The starting design was an antibody Fv directed at TlyA, a 16S/23S rRNA (cytidine-2'-O)-methyltransferase from bacterium 1XD42-8. Its heavy-chain domain (VH) lay against the target's strands and reached onto an adjoining helix, which the light-chain domain (VL) also touched. All structures here are models, and any gain, loss or preservation of binding was computed rather than measured.

Target, possibly a single domain of the protein: MAFISLEKVLPAAKSLLSDQGEIVALIKPQFEAGRDKVGKKGVVKDPKVHQEVILKVLQCCRDLQLFPLQLSYSPIKGPEGNIEYLVYLTNATGVLQNEVDEQTVAEIVGEAHTSL

Starting design: VH: QVQLQQSDAELVKPGASVKISCKASGYKLILVLIHWAKQKPEQGLEWIGYIFTLNGETKYNEKFKGKATLTADKSSSTAYMQLNSLTSEDSAVYFCKRSGLRHWGQGTTLTVSS VL: DIQMTQSPASLSVSVGETVTITCRASENIDEWLAWYQQKQGKSPQLLVYAASNLADGVPSRFSGSGSGTQYSLKINSLQSEDFGSYYCQHMSSNPPTFGGGTRLEIK

Co-folded model of the target and the binder:
Amino acid sequence: MAFISLEKVLPAAKSLLSDQGEIVALIKPQFEAGRDKVGKKGVVKDPKVHQEVILKVLQCCRDLQLFPLQLSYSPIKGPEGNIEYLVYLTNATGVLQNEVDEQTVAEIVGEAHTSL
Amino acid sequence: QVQLQQSDAELVKPGASVKISCKASGYKLILVLIHWAKQKPEQGLEWIGYIFTLNGETKYNEKFKGKATLTADKSSSTAYMQLNSLTSEDSAVYFCKRSGLRHWGQGTTLTVSS
Amino acid sequence: DIQMTQSPASLSVSVGETVTITCRASENIDEWLAWYQQKQGKSPQLLVYAASNLADGVPSRFSGSGSGTQYSLKINSLQSEDFGSYYCQHMSSNPPTFGGGTRLEIK
């Protein structure tokens, strides 16, 4: 099984979008964190690491002109028990404010750890 | 520009059902959890449950299983809570709240009058 | 369920005073705690998330602190617009229960 960071996949996905295109992408903390932050069996459990990973992915998206509109946790953990997240992105320009800010990320991470 | 608008106050008879709406303006309900809470006069807040709008998955406080049913309609950007078998104990203000946003809906007052 | 014991239940204070409201959880909640302000007839508004982080737009006279089972919301130099009710909520497990609330009245 090949594991690829979103940083490497999103440029190609963006190139396939029409004007006003939309993407839902899966954020897997175990694939986006540095190796020294990944626990046994490839599990990342620390909510602070989850927040850091999500913020990094969001910045990567913005650098690619893919604007985060919504963020949530995935209702199903990954195979090894990782909590994973979903981000809704658009390439539409102009009108959207910073809808997914640091407070939003903290709330979503907290909700994931409450619910899963 | 992001707002949650709840339906108007309801006056209903015991034993009836009611369906309270929570409409998002300014965005689609794609990846959000819509939470619901109950507040009786001079009492605290109780969490009822949420619905995840992507797939319709719900989670309930055990206290409200059978009482509340949560649904969402992505095409109208509206979440719903149905309350069944109403009694005077269900008289309260009900709020919706989107995950990851600070804003709550304005509240819907439900009065169950015998 | 985790029980949240909030105190005091009500408090009368003058503008300019400092107020501390506390919440005690029945078990460790690892700082997964939020504070809300609710004005009469309005919906709750978030003040503090993750025990100590101020929500955007909240005046710096508000601060949250605590760990484990013990948490506090402090309001320095109380202003007239701060009256209303305050609630804590844990988000450590399901259900995410609320404290009983604190009604803050201005003398």

Residues are numbered sequentially along each chain, without an antibody numbering scheme. In CDR-H1, VH L31 nestled against target V24, L86, V87 and Y88, while the loop's backbone hydrogen-bonded to target Q70. CDR-H3 met the helix at target Q103, T104 and E107, and VL W32 rested on target P47 and G110. Each round mutated the working design, the best found up to that point, and was compared with it.

## Round 1: VL S93G

VL S93, in CDR-L3, only grazed target T114 near the end of the helix. With S93G, the modelled complex seemed more tightly bound, and this became the working design.

The glycine backbone hydrogen-bonded to target S115. Farther away, VH L101 engaged target E107 and VH R102 bonded to target T104, while VH Y50 lost its hydrogen bond to target Y73. Glycine allows backbone angles that other residues disfavor, which may have let the Fv settle better along the helix.

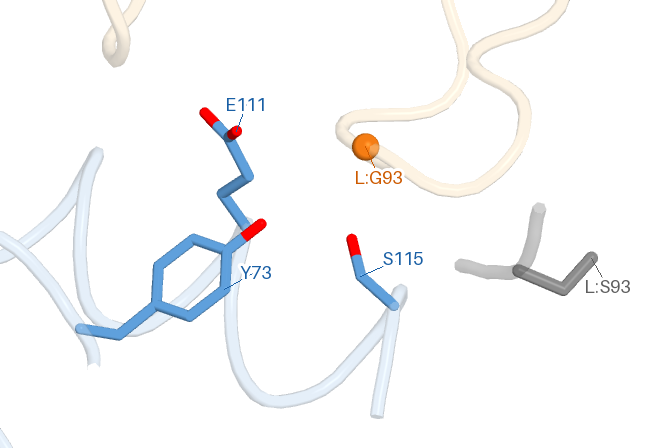
VL S93G near target Y73, E111 and S115, with the old binder laid onto the new pose, the old side chain gray, the new residue orange and target residues blue. The close-ups each come from a single predicted structure, whose polar contacts are dashed; a bond that most other predictions lack is treated as absent in the text.

## Round 2: VH L33Y + I34M

In CDR-H1, VH L33 leaned on target Y73, whereas VH I34 had no lasting contact with the target. The binder bearing L33Y + I34M was predicted to stick better than the working design, and both mutations were carried forward.

VH Y33 kept the packing and added a hydrogen bond to the backbone of target Y73, while VH M34 stayed out of contact. Elsewhere, VH K97 gained a salt bridge to target E111. Tyrosine suits an exposed strand because it offers both a flat ring and a hydroxyl, but neither mutation was tested alone, so the credit belongs to the pair.

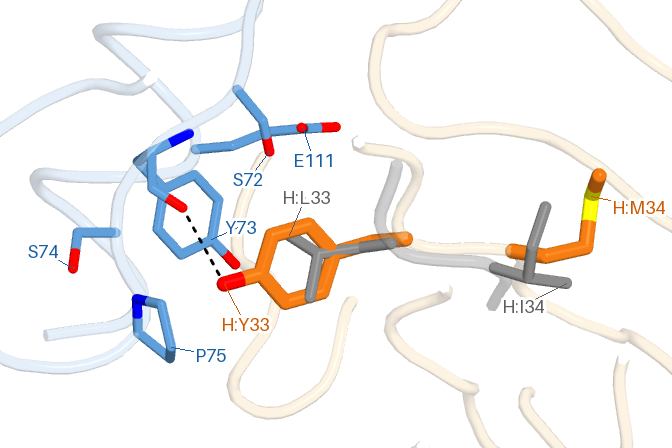
VH L33Y + I34M with target S72, Y73, S74, P75 and E111.

## Round 3: VH K28Q

VH K28, in CDR-H1, formed a salt bridge with target E22 and a backbone hydrogen bond to target Q70. By prediction, K28Q likely made the Fv a looser binder, and it was set aside.

Glutamine preserved the backbone bond but had no charge to pair with target E22. The salt bridges from VH K97 to target E111 and from VH R102 to target E107 also disappeared. The lysine's charge probably helped secure this edge of the interface.

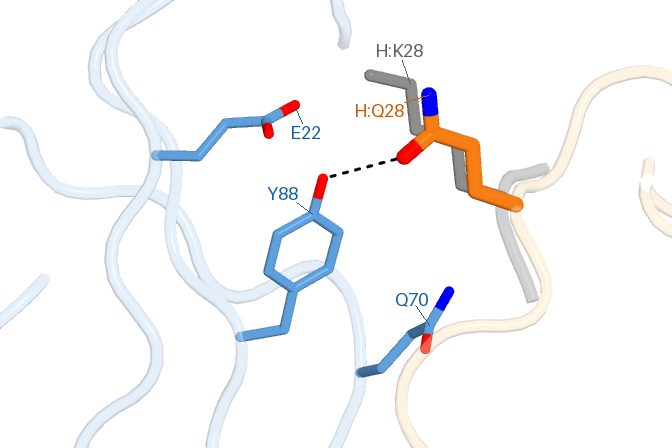
VH K28Q with target E22, Q70 and Y88.

## Round 4: VH S99T

VH S99, in CDR-H3, brushed target I108 and E111. Once S99T was made, the binder was expected to grip about as tightly as the working design, so serine stayed.

Threonine's extra methyl group allowed packing against target I108, and VH L31 gained a backbone bond to target S72, but VH K97 lost its salt bridge. The gains may have been too small to matter, or offset by that loss.

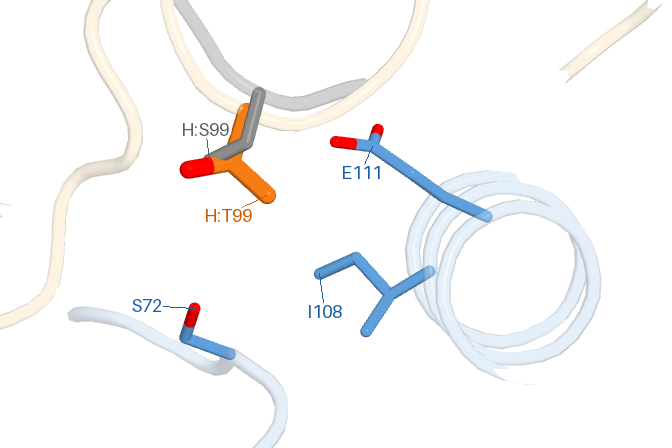
VH S99T with target S72, I108 and E111.

## Round 5: VL H90T

VL H90, in CDR-L3, made only glancing contact with target T114. Predicted affinity following H90T turned out about the same, and the mutation was not kept.

Threonine had no persistent target contact. Nearby, VL M91 gained packing on target T114, while VL S92 and G93 lost hydrogen bonds to the end of the helix. The loop apparently exchanged some contacts for others, with little depending on the histidine itself.

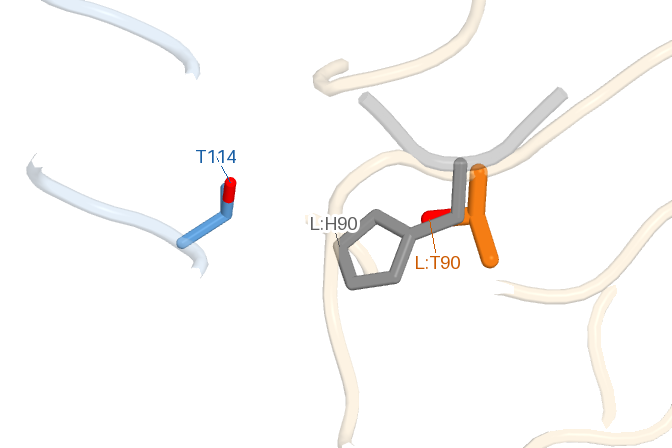
VL H90T with target T114.

## Round 6: VL D56N

VL D56, in CDR-L2, hydrogen-bonded through its backbone to target Q103 and sat close to the similarly charged target D101. D56N made computed binding essentially no different, leaving the working design unchanged.

Asparagine removed the like-charge pairing, kept the backbone bond and added a side-chain hydrogen bond to target Q103. These favorable-looking contacts do not explain the flat result, though water may already have screened the repulsion.

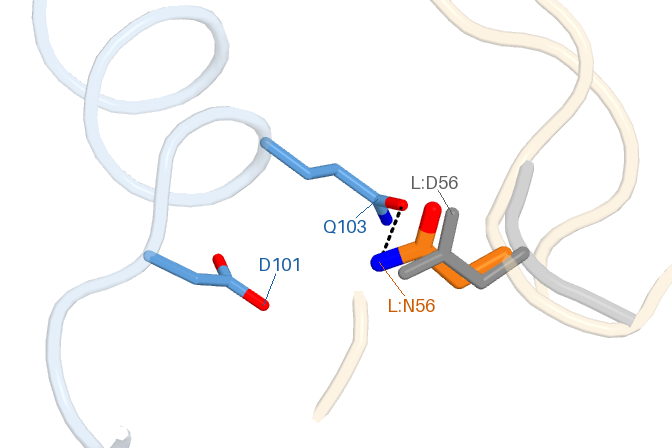
VL D56N with target D101 and Q103.

## Round 7: VH K28L

This mutation replaced the CDR-H1 lysine that paired with target E22 and bonded through its backbone to target Q70. With K28L, the modelled complex seemed more loosely bound, so lysine was retained.

Leucine, like glutamine, kept the backbone bond and lost the salt bridge, and the same distant bridges to target E107 and E111 vanished. That polar and hydrophobic replacements both fell short suggests that positive charge was the useful property here.

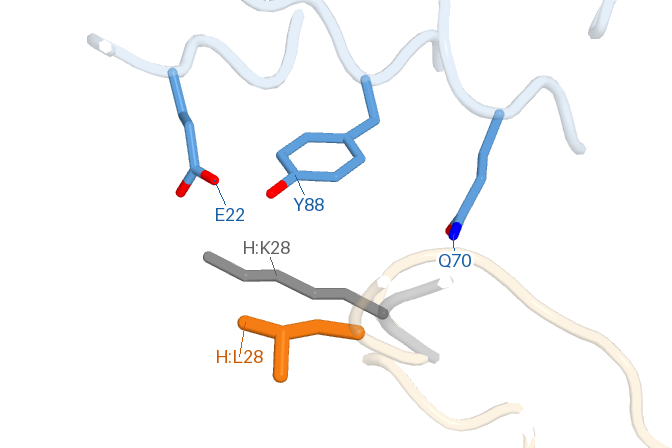
VH K28L with target E22, Q70 and Y88.

## Round 8: VH G100A

VH G100, in CDR-H3, made a backbone hydrogen bond to target E111. The binder bearing G100A was predicted to stick worse than the working design and was dropped.

Alanine merely skimmed target E111, and neighboring VH L101 lost its backbone bond to target E107. Adding a side chain probably disturbed the loop's close approach to the helix, and a methyl group offered no polar contact in return.

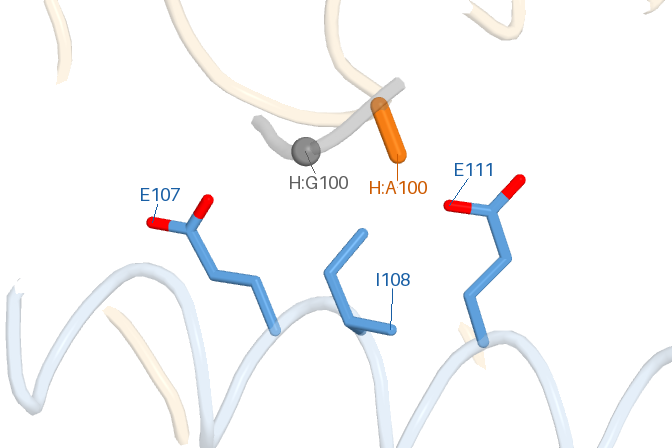
VH G100A with target E107, I108 and E111.

## Round 9: VH G100R

Here the same glycine, with its backbone bond to target E111, became arginine. G100R likely left the Fv neither tighter nor looser in the predictions, and glycine remained.

The backbone bonds to target E107 and E111 were again lost, as was the salt bridge from VH R102 to target D101. However, the new arginine lay against target E111 and hydrogen-bonded to target T114. Its long, polar side chain may have repaid the cost of losing glycine in a way that alanine could not.

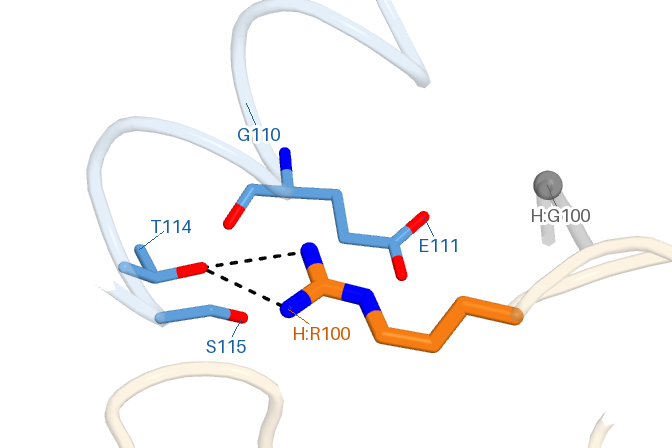
VH G100R with target G110, E111, T114 and S115, the old binder laid onto the new pose.

## Round 10: VH R102Y

VH R102, in CDR-H3, formed salt bridges with target D101 and E107, packed against target Q103 and hydrogen-bonded to target T104. Once R102Y was made, the binder was expected to grip more loosely, and the mutation was rejected.

Tyrosine retained only the packing on target Q103. VH K97 picked up a salt bridge to target E107, evidently without making up the difference. This acidic patch seemed to suit arginine, whose charged tip can donate hydrogen bonds in several directions.

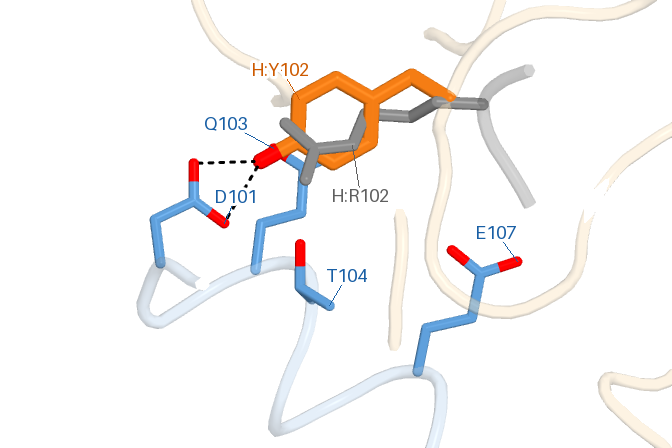
VH R102Y with target D101, Q103, T104 and E107.

## Round 11: VL D56L + N94D

VL D56 lay near target D101 with its backbone bonded to target Q103, and VL N94, in CDR-L3, rested against target S115. Predicted affinity following D56L + N94D turned out lower, so neither was adopted.

Both new residues made only faint contact, the leucine with target Q103 and the aspartate with target S115. Leucine may have fitted poorly in polar surroundings, or the new negative charge may have been unwelcome near an acidic helix. Their effects could not be separated.

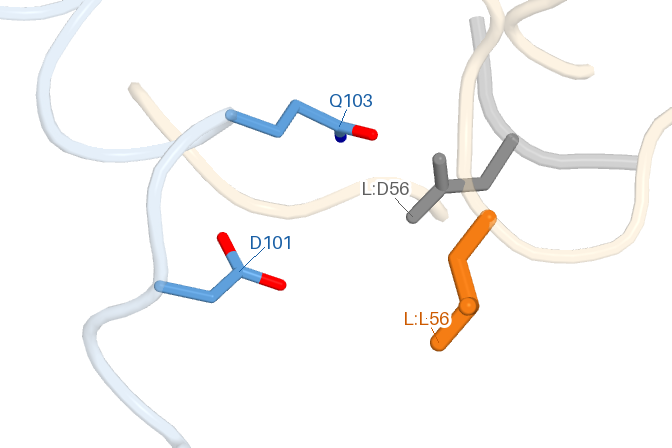
VL D56L with target D101 and Q103.

## Round 12: VH L101G

VH L101, in CDR-H3, packed against target E107 and also hydrogen-bonded to it through the backbone. L101G made computed binding stronger, and it joined the working design.

Glycine gave up the packing but kept the backbone bond. VH H35 and S99 gained hydrogen bonds to target E111, and VH Y33 packed on target S72, although the salt bridges from VH K97 to target E111 and VH R102 to target E107 were lost. Removing a bulky hydrophobic group from beside a glutamate may have let the loop fit the helix more comfortably.

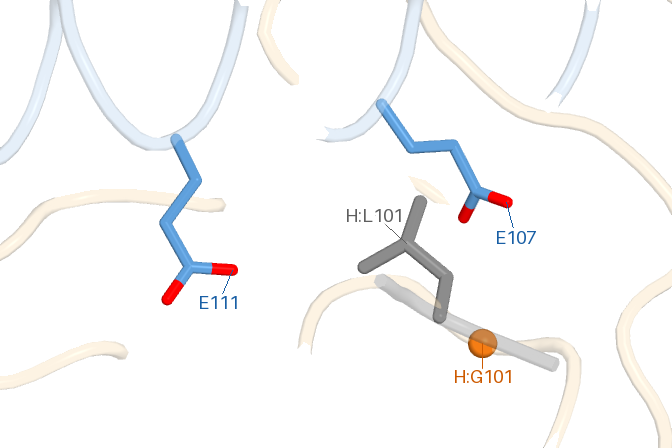
VH L101G with target E107 and E111.

## Round 13: VH Y50A

VH Y50, in CDR-H2, by now had only a slight contact with target Y73. With Y50A, the modelled complex seemed just as tightly bound, and the working design kept its tyrosine.

Alanine did not reach the target, and elsewhere VH R98 gained a salt bridge to target E99. The ring had probably contributed little since losing its hydrogen bond in round 1.

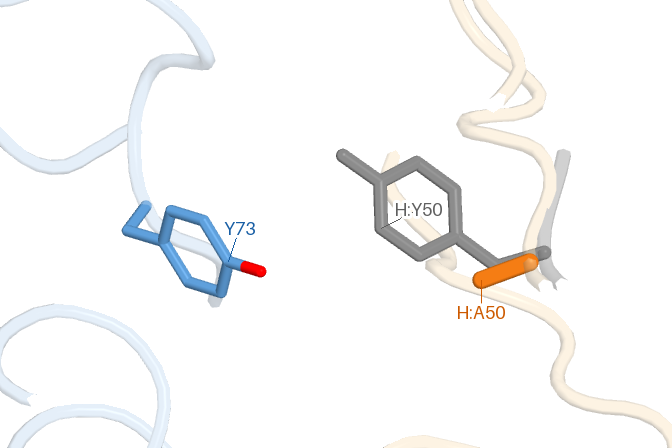
VH Y50A with target Y73.

## Round 14: VH R98L

VH R98, at the base of CDR-H3, lightly touched target Q70 and N98. The binder bearing R98L was predicted to stick about as well as the working design, which stayed as it was.

Leucine made no consistent target contact, while VH L31 traded packing on target V87 for target L71 and S72. This arginine appeared to be peripheral, so its charge was dispensable.

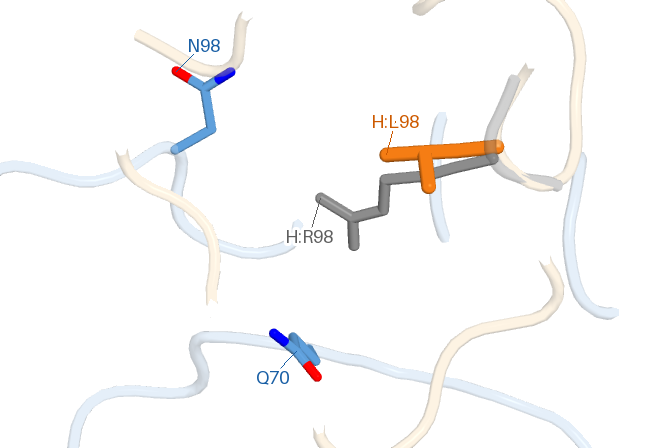
VH R98L with target Q70 and N98.

## Round 15: VH R102S

In the working design, VH R102 still formed a salt bridge with target D101, hydrogen-bonded to target Q103 and T104, and packed against the former. By prediction, R102S likely made the Fv a looser binder, and it was discarded.

Serine scarcely reached target Q103, and VH H35 and S99 lost their bonds to target E111. Together with the tyrosine result, this suggests that the site needed both reach and positive charge.

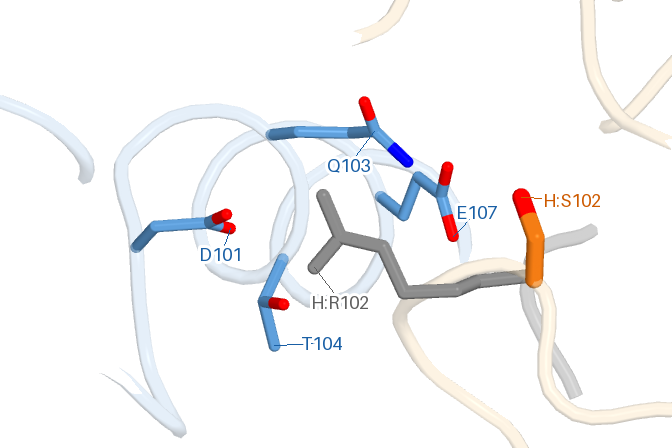
VH R102S with target D101, Q103, T104 and E107.

## What the predictions favor

The best design came from round 12 and combined VL S93G with VH L33Y + I34M + L101G. It was predicted to bind far better than the starting design, with a confidently modelled interface.

Final design: VH: QVQLQQSDAELVKPGASVKISCKASGYKLILVYMHWAKQKPEQGLEWIGYIFTLNGETKYNEKFKGKATLTADKSSSTAYMQLNSLTSEDSAVYFCKRSGGRHWGQGTTLTVSS VL: DIQMTQSPASLSVSVGETVTITCRASENIDEWLAWYQQKQGKSPQLLVYAASNLADGVPSRFSGSGSGTQYSLKINSLQSEDFGSYYCQHMSGNPPTFGGGTRLEIK

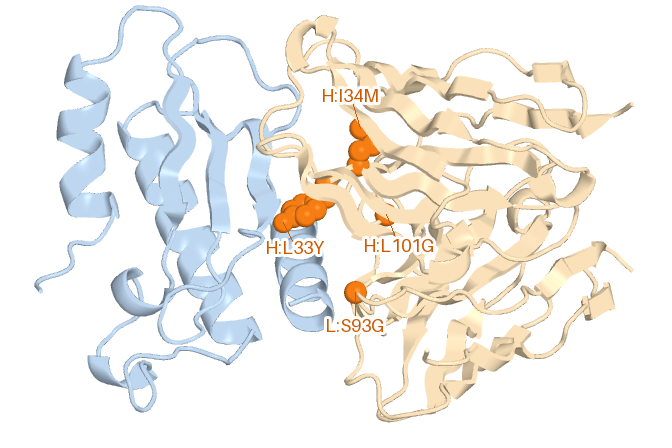
The whole final complex, with the target pale blue, the binder pale orange and side chains that differ from the start as orange spheres.

On the target's strands, the predictions favor a positive side chain at VH 28, facing target E22, and tyrosine at VH 33 against target S72 and Y73, tested only together with VH M34. Hydrophobic VH L31 covered target V24, L86, V87 and Y88, and aromatic VH F52 and VL W32 and Y49 supplied further packing, although none of these was varied.

Along the helix, the predictions favor arginine at VH 102 for target D101, Q103 and T104, glycine at VH 101 and VL 93, and hydrogen-bond donors such as VH H35 and S99 near target E111. VH 100 did best with glycine or arginine. The individual changes tried at VH 50, 98 and 99 and at VL 56 and 90 made little predicted difference.

The changes to avoid, according to the models, are neutral replacements at VH 28 or 102, alanine at VH 100, a return to bulky leucine at VH 101, and the combination VL D56L + N94D.